# Fitting a nanobody to the charged helices of SdhE

A surface rich in charged side chains poses a problem for a binder, because every charge it covers loses water and needs a partner in return. On the FAD assembly factor SdhE from Elstera, a largely basic helix lies beside an acidic one, with small nonpolar patches among the charges.

Target sequence: MTDDLTTRRKRILFQARHRGTKEADLLIGRFVEAHLDGFSVAELDALEAVMAEQDLDLVAWIIGGVTPPEASNTPMLARIIAHHRAA

Starting nanobody: QVQLQESGGGLVQAGGSLRLSCAVSGSISSLKMTDWYRQAPGKQRELVASLYRNKKAWYADSVKGRFTITRDNAKNTVYLQMNSLKPEDTAVYYCHAFQSRKRYRSGNGKYWGQGTQVTVSS

The predicted pose of the binder on its target:
């Protein structure tokens, strides 16, 4: 079954901006704002899996210097970390 | 293992209301994103409402102001209140959830219900 990608992207952007803390909103929101329009279905799937992680863990991995555990250390998370470092 | 079961679908006249329920086996607190999708025959499956934990709900433009997603953790249930129903809302409605876990493996952490039919007559 094929999902409606336009609606899916709108939901992803909304949830990236409304995570409930200033840190998580900035870290996830800015990456998503910069990249979302260019993502394939596979990239959207990978992004949603990262966005389902706990915000405290995401902040620790992205800016806190904490190495993600192997199960969470996906190519998409690595892209978010790299985006933050380039900023 | 989490299982999702929808109920509350049926036949209703345009302008009417229905409330869909999604019963969660296991702990609903392990589910971070809880969603309602719908699919009419021959059409793409469409996300209509999404709730991240207990934060502000997101709605597709086509249902905004008419549909409300809520979550009752004590009852392990997600609801979709559908008001001012239109014939174009006719579809099978699916409950979907995403379990946020550090350790989930390939392709998993997503759970789908079996669907419930909503039919809106003109």
């Amino acid at each position: 079954m094929t999902d409606d990608l336009t609606t899916r992207r709108k939901r992803i952007l909304f949830q990236a901006r409304h995570r409930g803390t200033k840190e998580a909103d900035l870290l996830i929101g800015r990456f998503v704002e910069a990249h979302l329009d260019g993502f394939s279905v596979a990239e959207l799937d990978a992004l949603e899996a990262v966005m389902a992680e706990q915000d405290l863990d995401l902040v620790a991995w992205i800016i806190g210097g904490v190495t993600p555990p192997e199960a969470s250390n996906t190519p998409m998370l690595a892209r978010i970390i790299a985006h933050h470092r380039a900023a | 293992q989490v299982q999702l079961q929808e109920s509350g679908g049926g036949l209703v006249q345009a302008g009417g209301s229905l409330r869909l329920s999604c019963a969660v086996s296991g702990s609903i607190s392990s589910l971070k994103m809880t969603d309602w999708y719908r699919q009419a025959p021959g059409k793409q499956r469409e996300l209509v409402a999404s709730l991240y934990r207990n934060k502000k709900a997101w709605y597709a433009d086509s249902v905004k102001g008419r549909f409300t997603i809520t979550r009752d953790n004590a009852k392990n249930t997600v609801y979709l209140q559908m008001n001012s129903l239109k014939p174009e809302d006719t579809a099978v409605y699916y409950c979907h959830a995403f379990q946020s876990r550090k350790r989930y493996r390939s392709g998993n952490g997503k759970y789908w219900g079996q669907g419930t039919q909503v039919t809106v007559s003109s």

All structures and outcomes here were computed predictions, not measurements. Residues are numbered sequentially along each chain, not by an antibody scheme. Each step mutated the running best nanobody, and only improvements were carried forward.

## Step 1: Trp58→Phe and Tyr104→Pro

After Trp58→Phe and Tyr104→Pro, the binder showed a predicted gain in affinity and became the running best. In CDR2, Phe58 rested against target Thr7, Lys10, Arg11 and Phe14 as tryptophan had, so a smaller ring apparently sufficed. Position 104 in CDR3 made no stable contact before or after. Binder Lys110 moved away from the like-charged target Arg8, but the mutated residues' own contacts did not explain the gain.

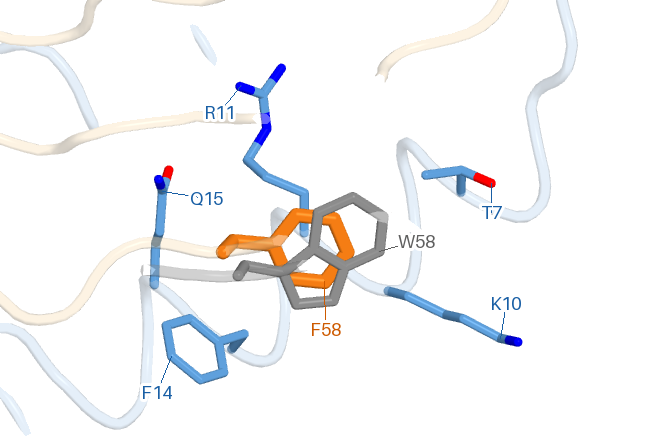
Trp58→Phe beside target Thr7, Lys10, Arg11 and Phe14, with the old side chain gray, the new one orange and target residues blue. These views use one predicted model apiece and draw its polar contacts as dashes; the text goes by what most predictions agree on, which may be fewer bonds.

## Step 2: Lys32→Tyr and Lys56→Asn

For the Lys32→Tyr and Lys56→Asn variant, predicted affinity rose, and both mutations were kept. In CDR1, Tyr32 retained lysine's contact with target Ala52 but not Gln54. In CDR2, Asn56 left target Phe14 and grazed His18. New salt bridges, from binder Arg101 and Lys110 to target Glu53 and Glu48 respectively, suggested an indirect benefit.

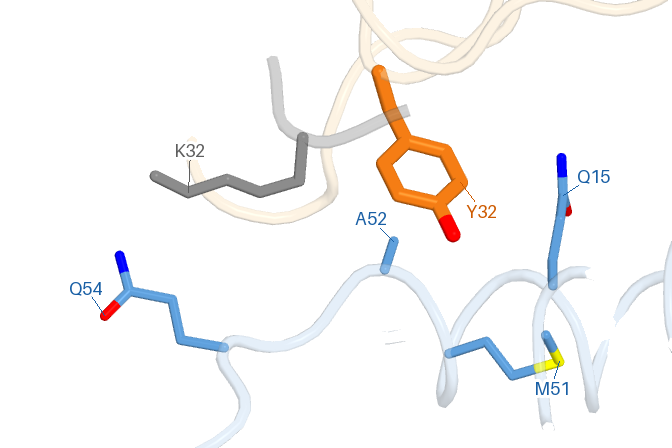
Lys32→Tyr beside target Gln15, Met51, Ala52 and Gln54.

## Step 3: Tyr32→Leu and Phe58→Gln

Under Tyr32→Leu and Phe58→Gln, the modelled interface became much weaker. No reliable binding geometry emerged. Polar glutamine was probably a poor substitute for a ring lying on target Phe14 and the aliphatic stems of Lys10 and Arg11, though losing binder Tyr32 may also have mattered.

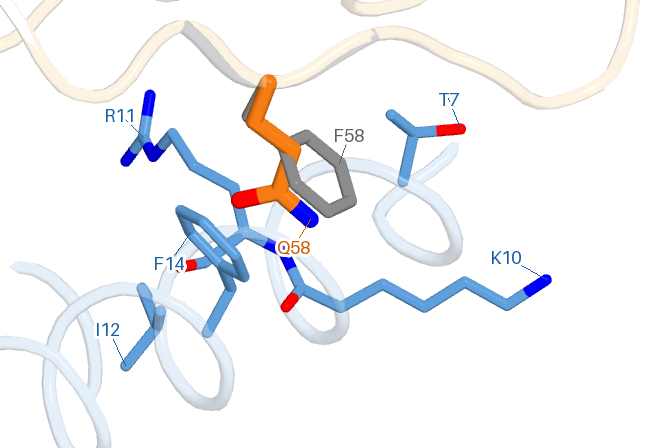
Phe58→Gln, superimposed on the earlier design's pose, beside target Thr7, Lys10, Arg11 and Phe14.

## Step 4: Ser50→Tyr and Arg101→Tyr

The computed verdict on Ser50→Tyr with Arg101→Tyr was strongly destabilizing for binding. In CDR2, Tyr50 lay against target Thr7 and Arg11 but lacked serine's hydrogen bond to Arg11. In CDR3, Arg101 had bonded to target Glu53 and the Ala71 backbone, whereas tyrosine only brushed Gln54. The binder also shifted, perhaps to accommodate the bulk at position 50.

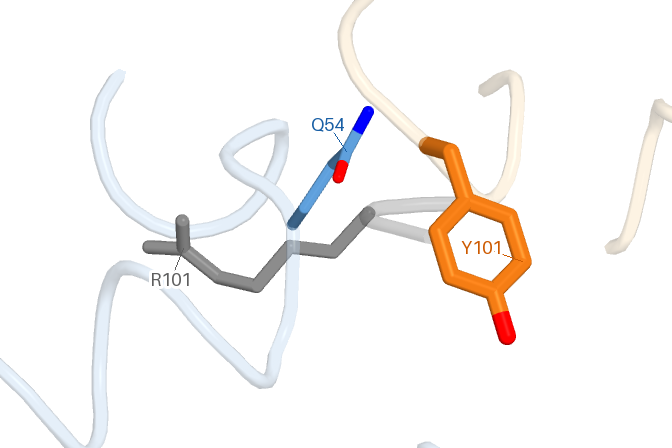
Arg101→Tyr near target Gln54, with the old binder superimposed on the new pose.

## Step 5: Ser50→Ile and Asn56→His

Carrying Ser50→Ile and Asn56→His, the binder was predicted to attach far less firmly. It could not be placed with confidence. Since Asn56 had only grazed target His18, the likelier cause was replacing the small hydrogen-bonding partner of target Arg11 with a branched hydrocarbon.

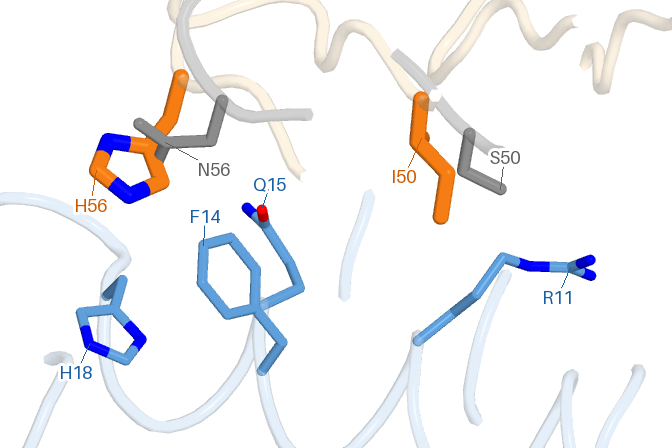
Ser50→Ile and Asn56→His with target Arg11, Phe14, Gln15 and His18.

## Step 6: Ala57→Thr and Phe98→Val

When Ala57→Thr and Phe98→Val were tried, modelled binding held about steady, and neither was kept. In CDR3, valine lost the ring's packing against target Glu48 and Ala49, while Thr57 in CDR2 just reached target Phe14. New hydrogen bonds from binder Tyr52 and Asn54 may have compensated.

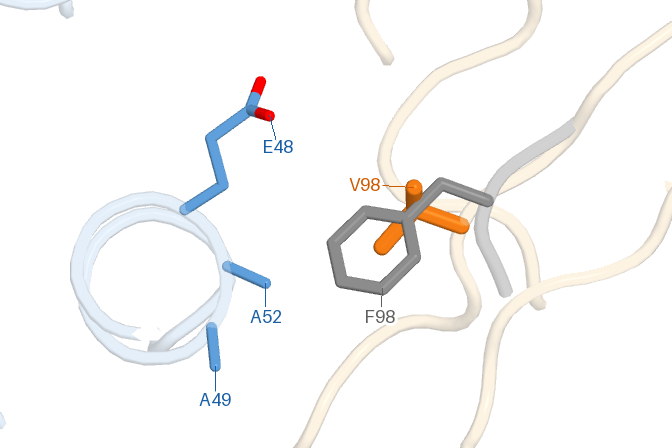
Phe98→Val beside target Glu48, Ala49 and Ala52.

## Step 7: Met33→Lys and Lys110→Arg

After Met33→Lys and Lys110→Arg, the binder showed a large predicted loss in affinity. No dependable complex was obtained. Met33 in CDR1 had lain against target Arg11, so lysine there plausibly brought repulsion. Arg110 in CDR3 preserved the charge that had paired with target Asp45 and Glu48, making it the less obvious cause.

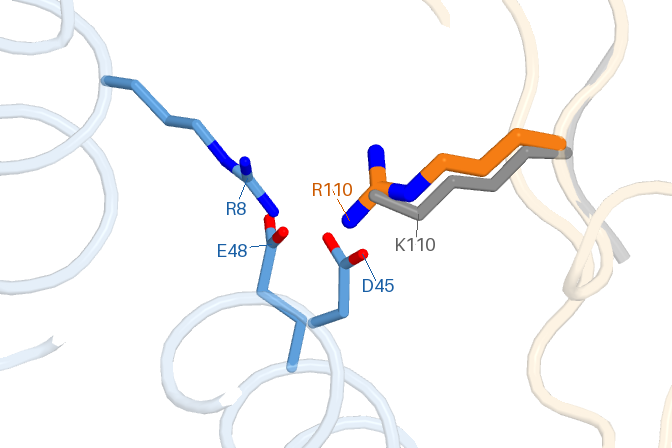
Lys110→Arg, superimposed on the earlier design's pose, beside target Arg8, Asp45 and Glu48.

## Step 8: Phe98→Ile and Arg101→Ser

For the Phe98→Ile and Arg101→Ser variant, predicted affinity fell. Isoleucine lost target Ala49 and scarcely reached Glu48. Serine hydrogen-bonded to target Glu53 but could not replace arginine's salt bridge. Both losses may have contributed.

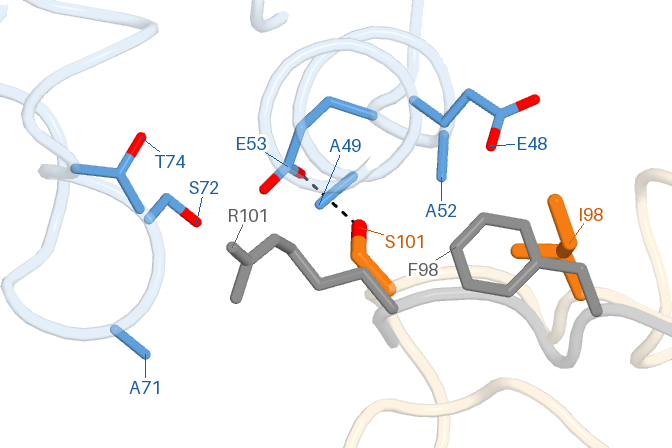
Phe98→Ile and Arg101→Ser beside target Glu48, Ala49, Glu53 and Ala71.

## Step 9: Tyr52→Phe and Phe98→Leu

Under Tyr52→Phe and Phe98→Leu, the modelled interface became stronger, giving a new running best. In CDR2, Tyr52 had merely skimmed target Gln15, whereas phenylalanine packed against Arg11, Phe14 and Gln15. Removing the hydroxyl may have let the loop settle closer, since binder Asn54 gained hydrogen bonds to the target backbone at His18 and Arg19. Leu98 kept contact with target Glu48.

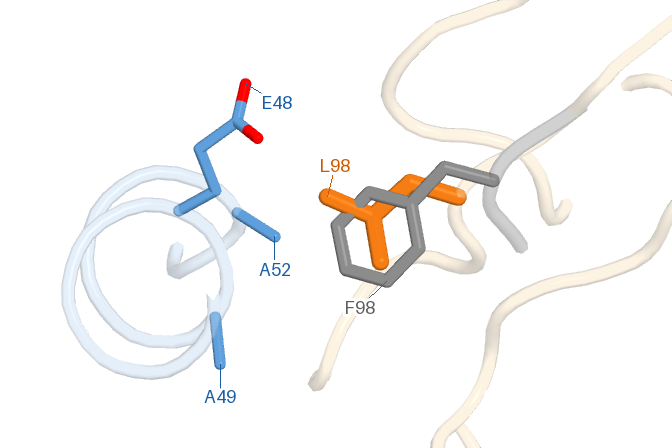
Phe98→Leu beside target Glu48, Ala49 and Ala52.

## Step 10: Phe52→His and Asn54→Trp

Phe52→His with Asn54→Trp was computed to destabilize binding. The more polar histidine kept only a slight contact with target Gln15, and tryptophan lost asparagine's bonds to the target backbone without finding another partner. CDR2 thus surrendered the contacts it had just gained.

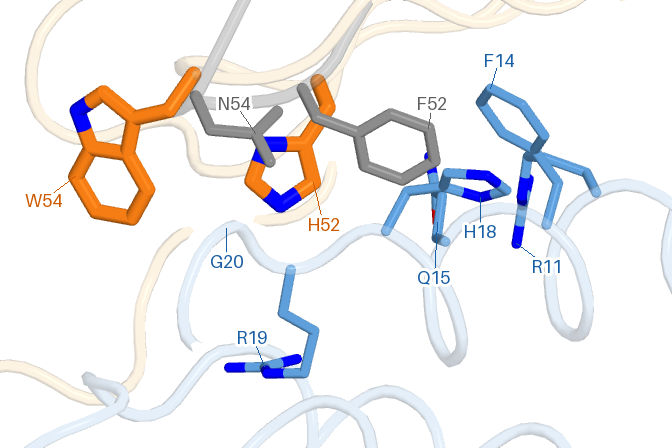
Phe52→His and Asn54→Trp beside target Arg11, Phe14, Gln15, His18 and Arg19.

## Step 11: Tyr32→Glu and Leu98→Phe

Carrying Tyr32→Glu and Leu98→Phe, the binder was expected to attach much less firmly. Tyr32 had by now packed against target Met51 and bonded to its backbone; glutamate exchanged these contacts for a hydrogen bond to target Gln54. Phe98 regained target Ala49 and had served in earlier designs, so suspicion fell mainly on position 32.

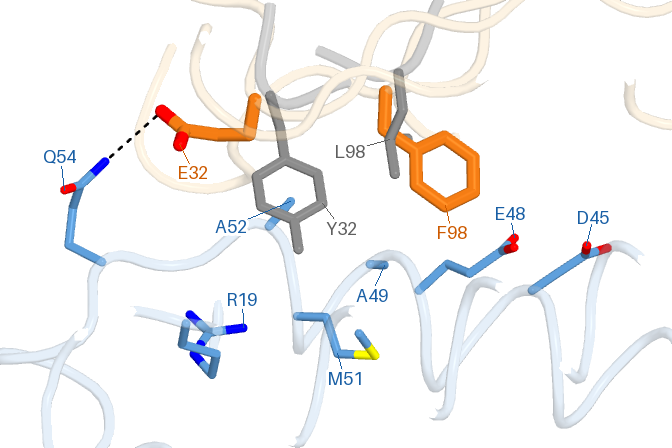
Tyr32→Glu and Leu98→Phe beside target Glu48, Ala49, Met51, Ala52 and Gln54.

## Step 12: Arg53→Lys and Phe58→Asn

When Arg53→Lys and Phe58→Asn were tried, modelled binding dropped sharply. The binder's placement became uncertain, as in step 3, where an amide also replaced Phe58. However, Arg53 in CDR2 had bonded to the target backbone at Ala52 and Glu53, which lysine might not have reproduced.

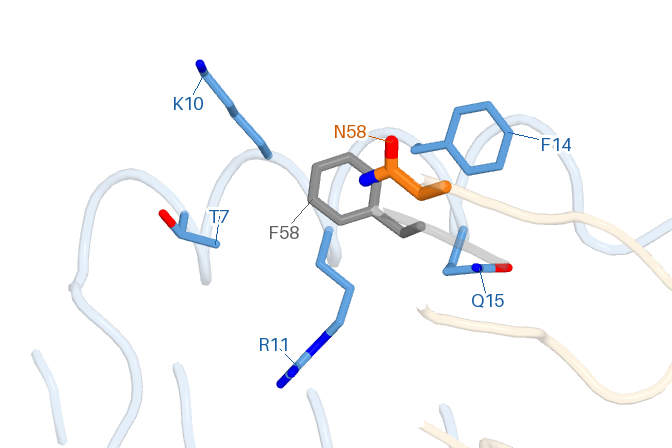
Phe58→Asn with target Thr7, Lys10, Arg11 and Phe14.

## Step 13: Tyr32→His and Leu98→Val

After Tyr32→His and Leu98→Val, predicted affinity lay far below that of the running best. Histidine bonded to target Gln15 but lost Met51, and valine fell short of target Glu48. Binder Arg53 also lost its bonds to the target backbone. Valine had been tolerated in step 6, which tentatively implicated histidine.

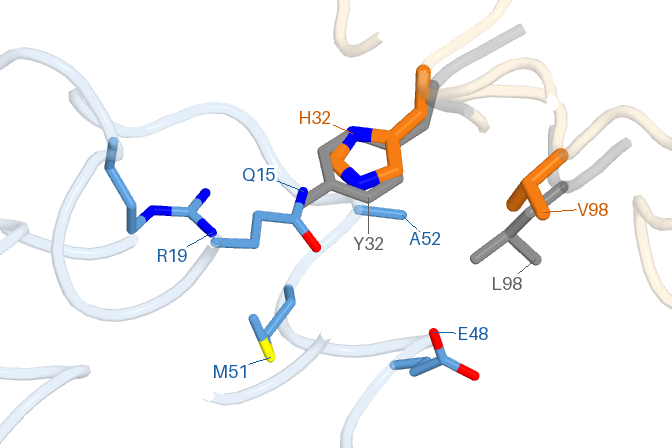
Tyr32→His and Leu98→Val beside target Gln15, Glu48, Met51 and Ala52.

## Step 14: Tyr32→His and Phe52→Tyr

For the Tyr32→His and Phe52→Tyr variant, predicted affinity fell steeply. Histidine again lost target Met51. Tyr52 kept target Gln15 but not Arg11 or Phe14, and binder Ser50 lost its hydrogen bond to target Arg11, consistent with the restored hydroxyl disturbing CDR2.

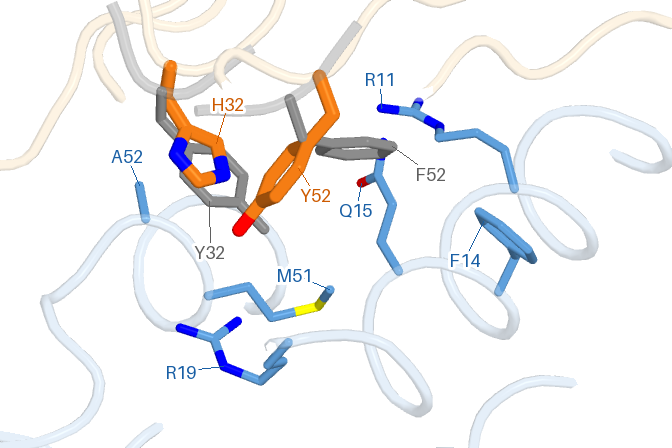
Tyr32→His and Phe52→Tyr beside target Arg11, Phe14, Gln15, Met51 and Ala52.

## Step 15: Met33→Ile and Asp35→Asn

Under Met33→Ile and Asp35→Asn, the modelled interface became far weaker. Both CDR1 residues had engaged target Arg11, methionine by packing and aspartate by a salt bridge. Isoleucine made only glancing contacts, and asparagine no lasting ones. Covering an arginine while removing its countercharge was probably costly.

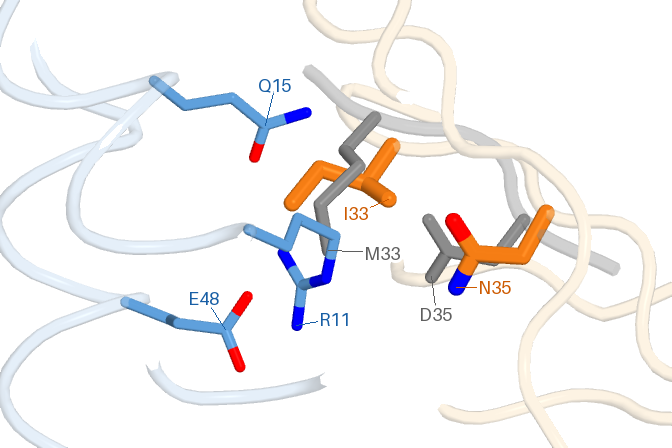
Met33→Ile and Asp35→Asn beside target Arg11, Gln15 and Glu48.

## Step 16: Asn108→Ala and Lys110→Phe

The computed verdict on Asn108→Ala with Lys110→Phe was stabilizing for binding, and both were kept. Lys110 had paired with target Asp45 but sat near target Arg8. Phenylalanine packed against Asp45 instead, suggesting that a salt bridge beside a like charge was worth little. Ala108, also in CDR3, gained a light contact with target Ala49.

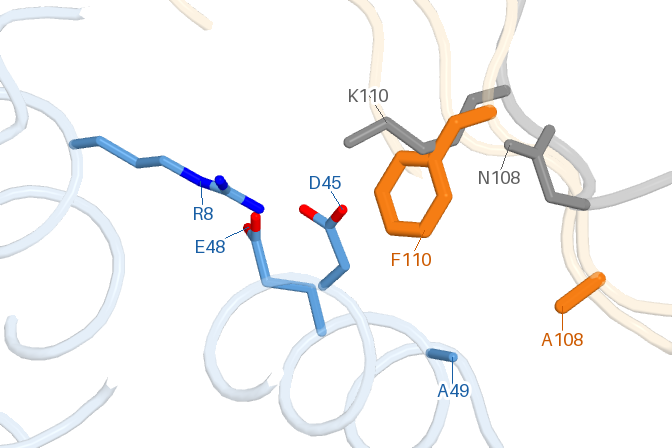
Asn108→Ala and Lys110→Phe beside target Arg8, Asp45, Glu48 and Ala49.

## Step 17: Ala57→Ile and Arg103→Ser

Carrying Ala57→Ile and Arg103→Ser, the binder was predicted to attach more firmly and became the running best. Ile57, like alanine, only brushed target Phe14. Ser103 in CDR3 grazed target Ala71, where arginine had made no lasting contact. The benefit may have been indirect, as binder Tyr32, Ser100 and Arg101 gained contacts with target Gln15, Ala52 and Glu53, respectively.

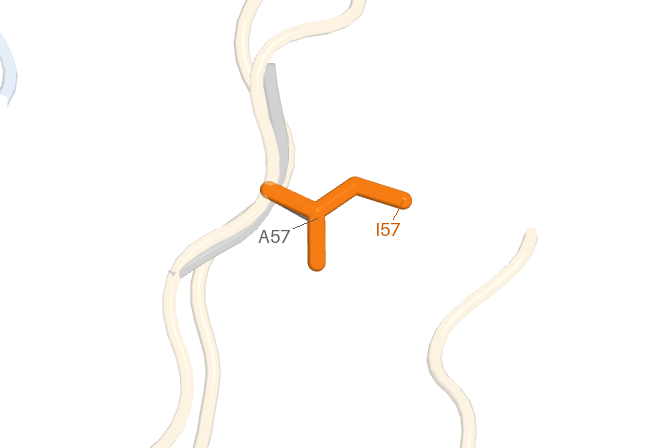
Ala57→Ile, with no target residue near enough to be drawn.

## The resulting design

The step 17 design was the overall best, with far better predicted binding than the start. It combined the mutations of steps 1, 2, 9, 16 and 17.

Final sequence: QVQLQESGGGLVQAGGSLRLSCAVSGSISSLYMTDWYRQAPGKQRELVASLFRNKNIFYADSVKGRFTITRDNAKNTVYLQMNSLKPEDTAVYYCHALQSRKSPRSGAGFYWGQGTQVTVSS

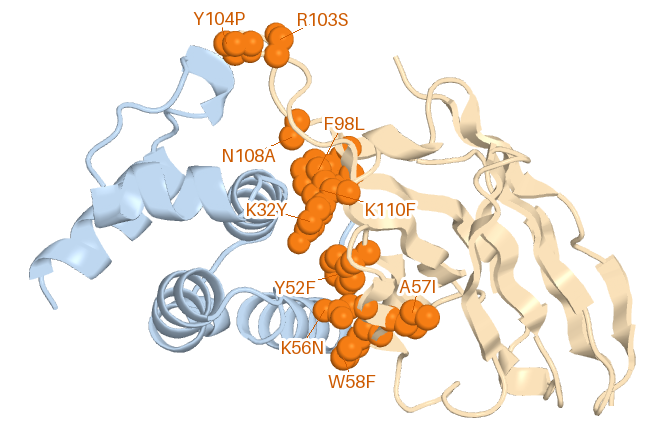
The final complex, with the target pale blue, the binder pale orange and side chains that differ from the start as orange spheres.

## What this target wants from a binder

Because mutations came in pairs, preferences at single positions remained inferences. Around target Arg11, the predictions favored a binder with a countercharge at Asp35, flexible packing at Met33 and a small hydroxyl at Ser50. They favored nonpolar rings at binder positions 52 and 58 against the basic helix, with Asn54 bonding to the adjoining target backbone. Binder Gln44, Arg45 and Asp61 supplied framework contacts that were never tested by mutation.

On the acidic side, the predictions favored binder Tyr32 against target Met51 and Ala52, leucine at 98 and phenylalanine at 110 against target Glu48 and Asp45, and arginine at 101 paired with target Glu53 and Asp57. They disfavored binders with amides at 58, bulk at 50, a positive charge at 33, no charge at 35 or 101, or leucine, glutamate or histidine in place of Tyr32.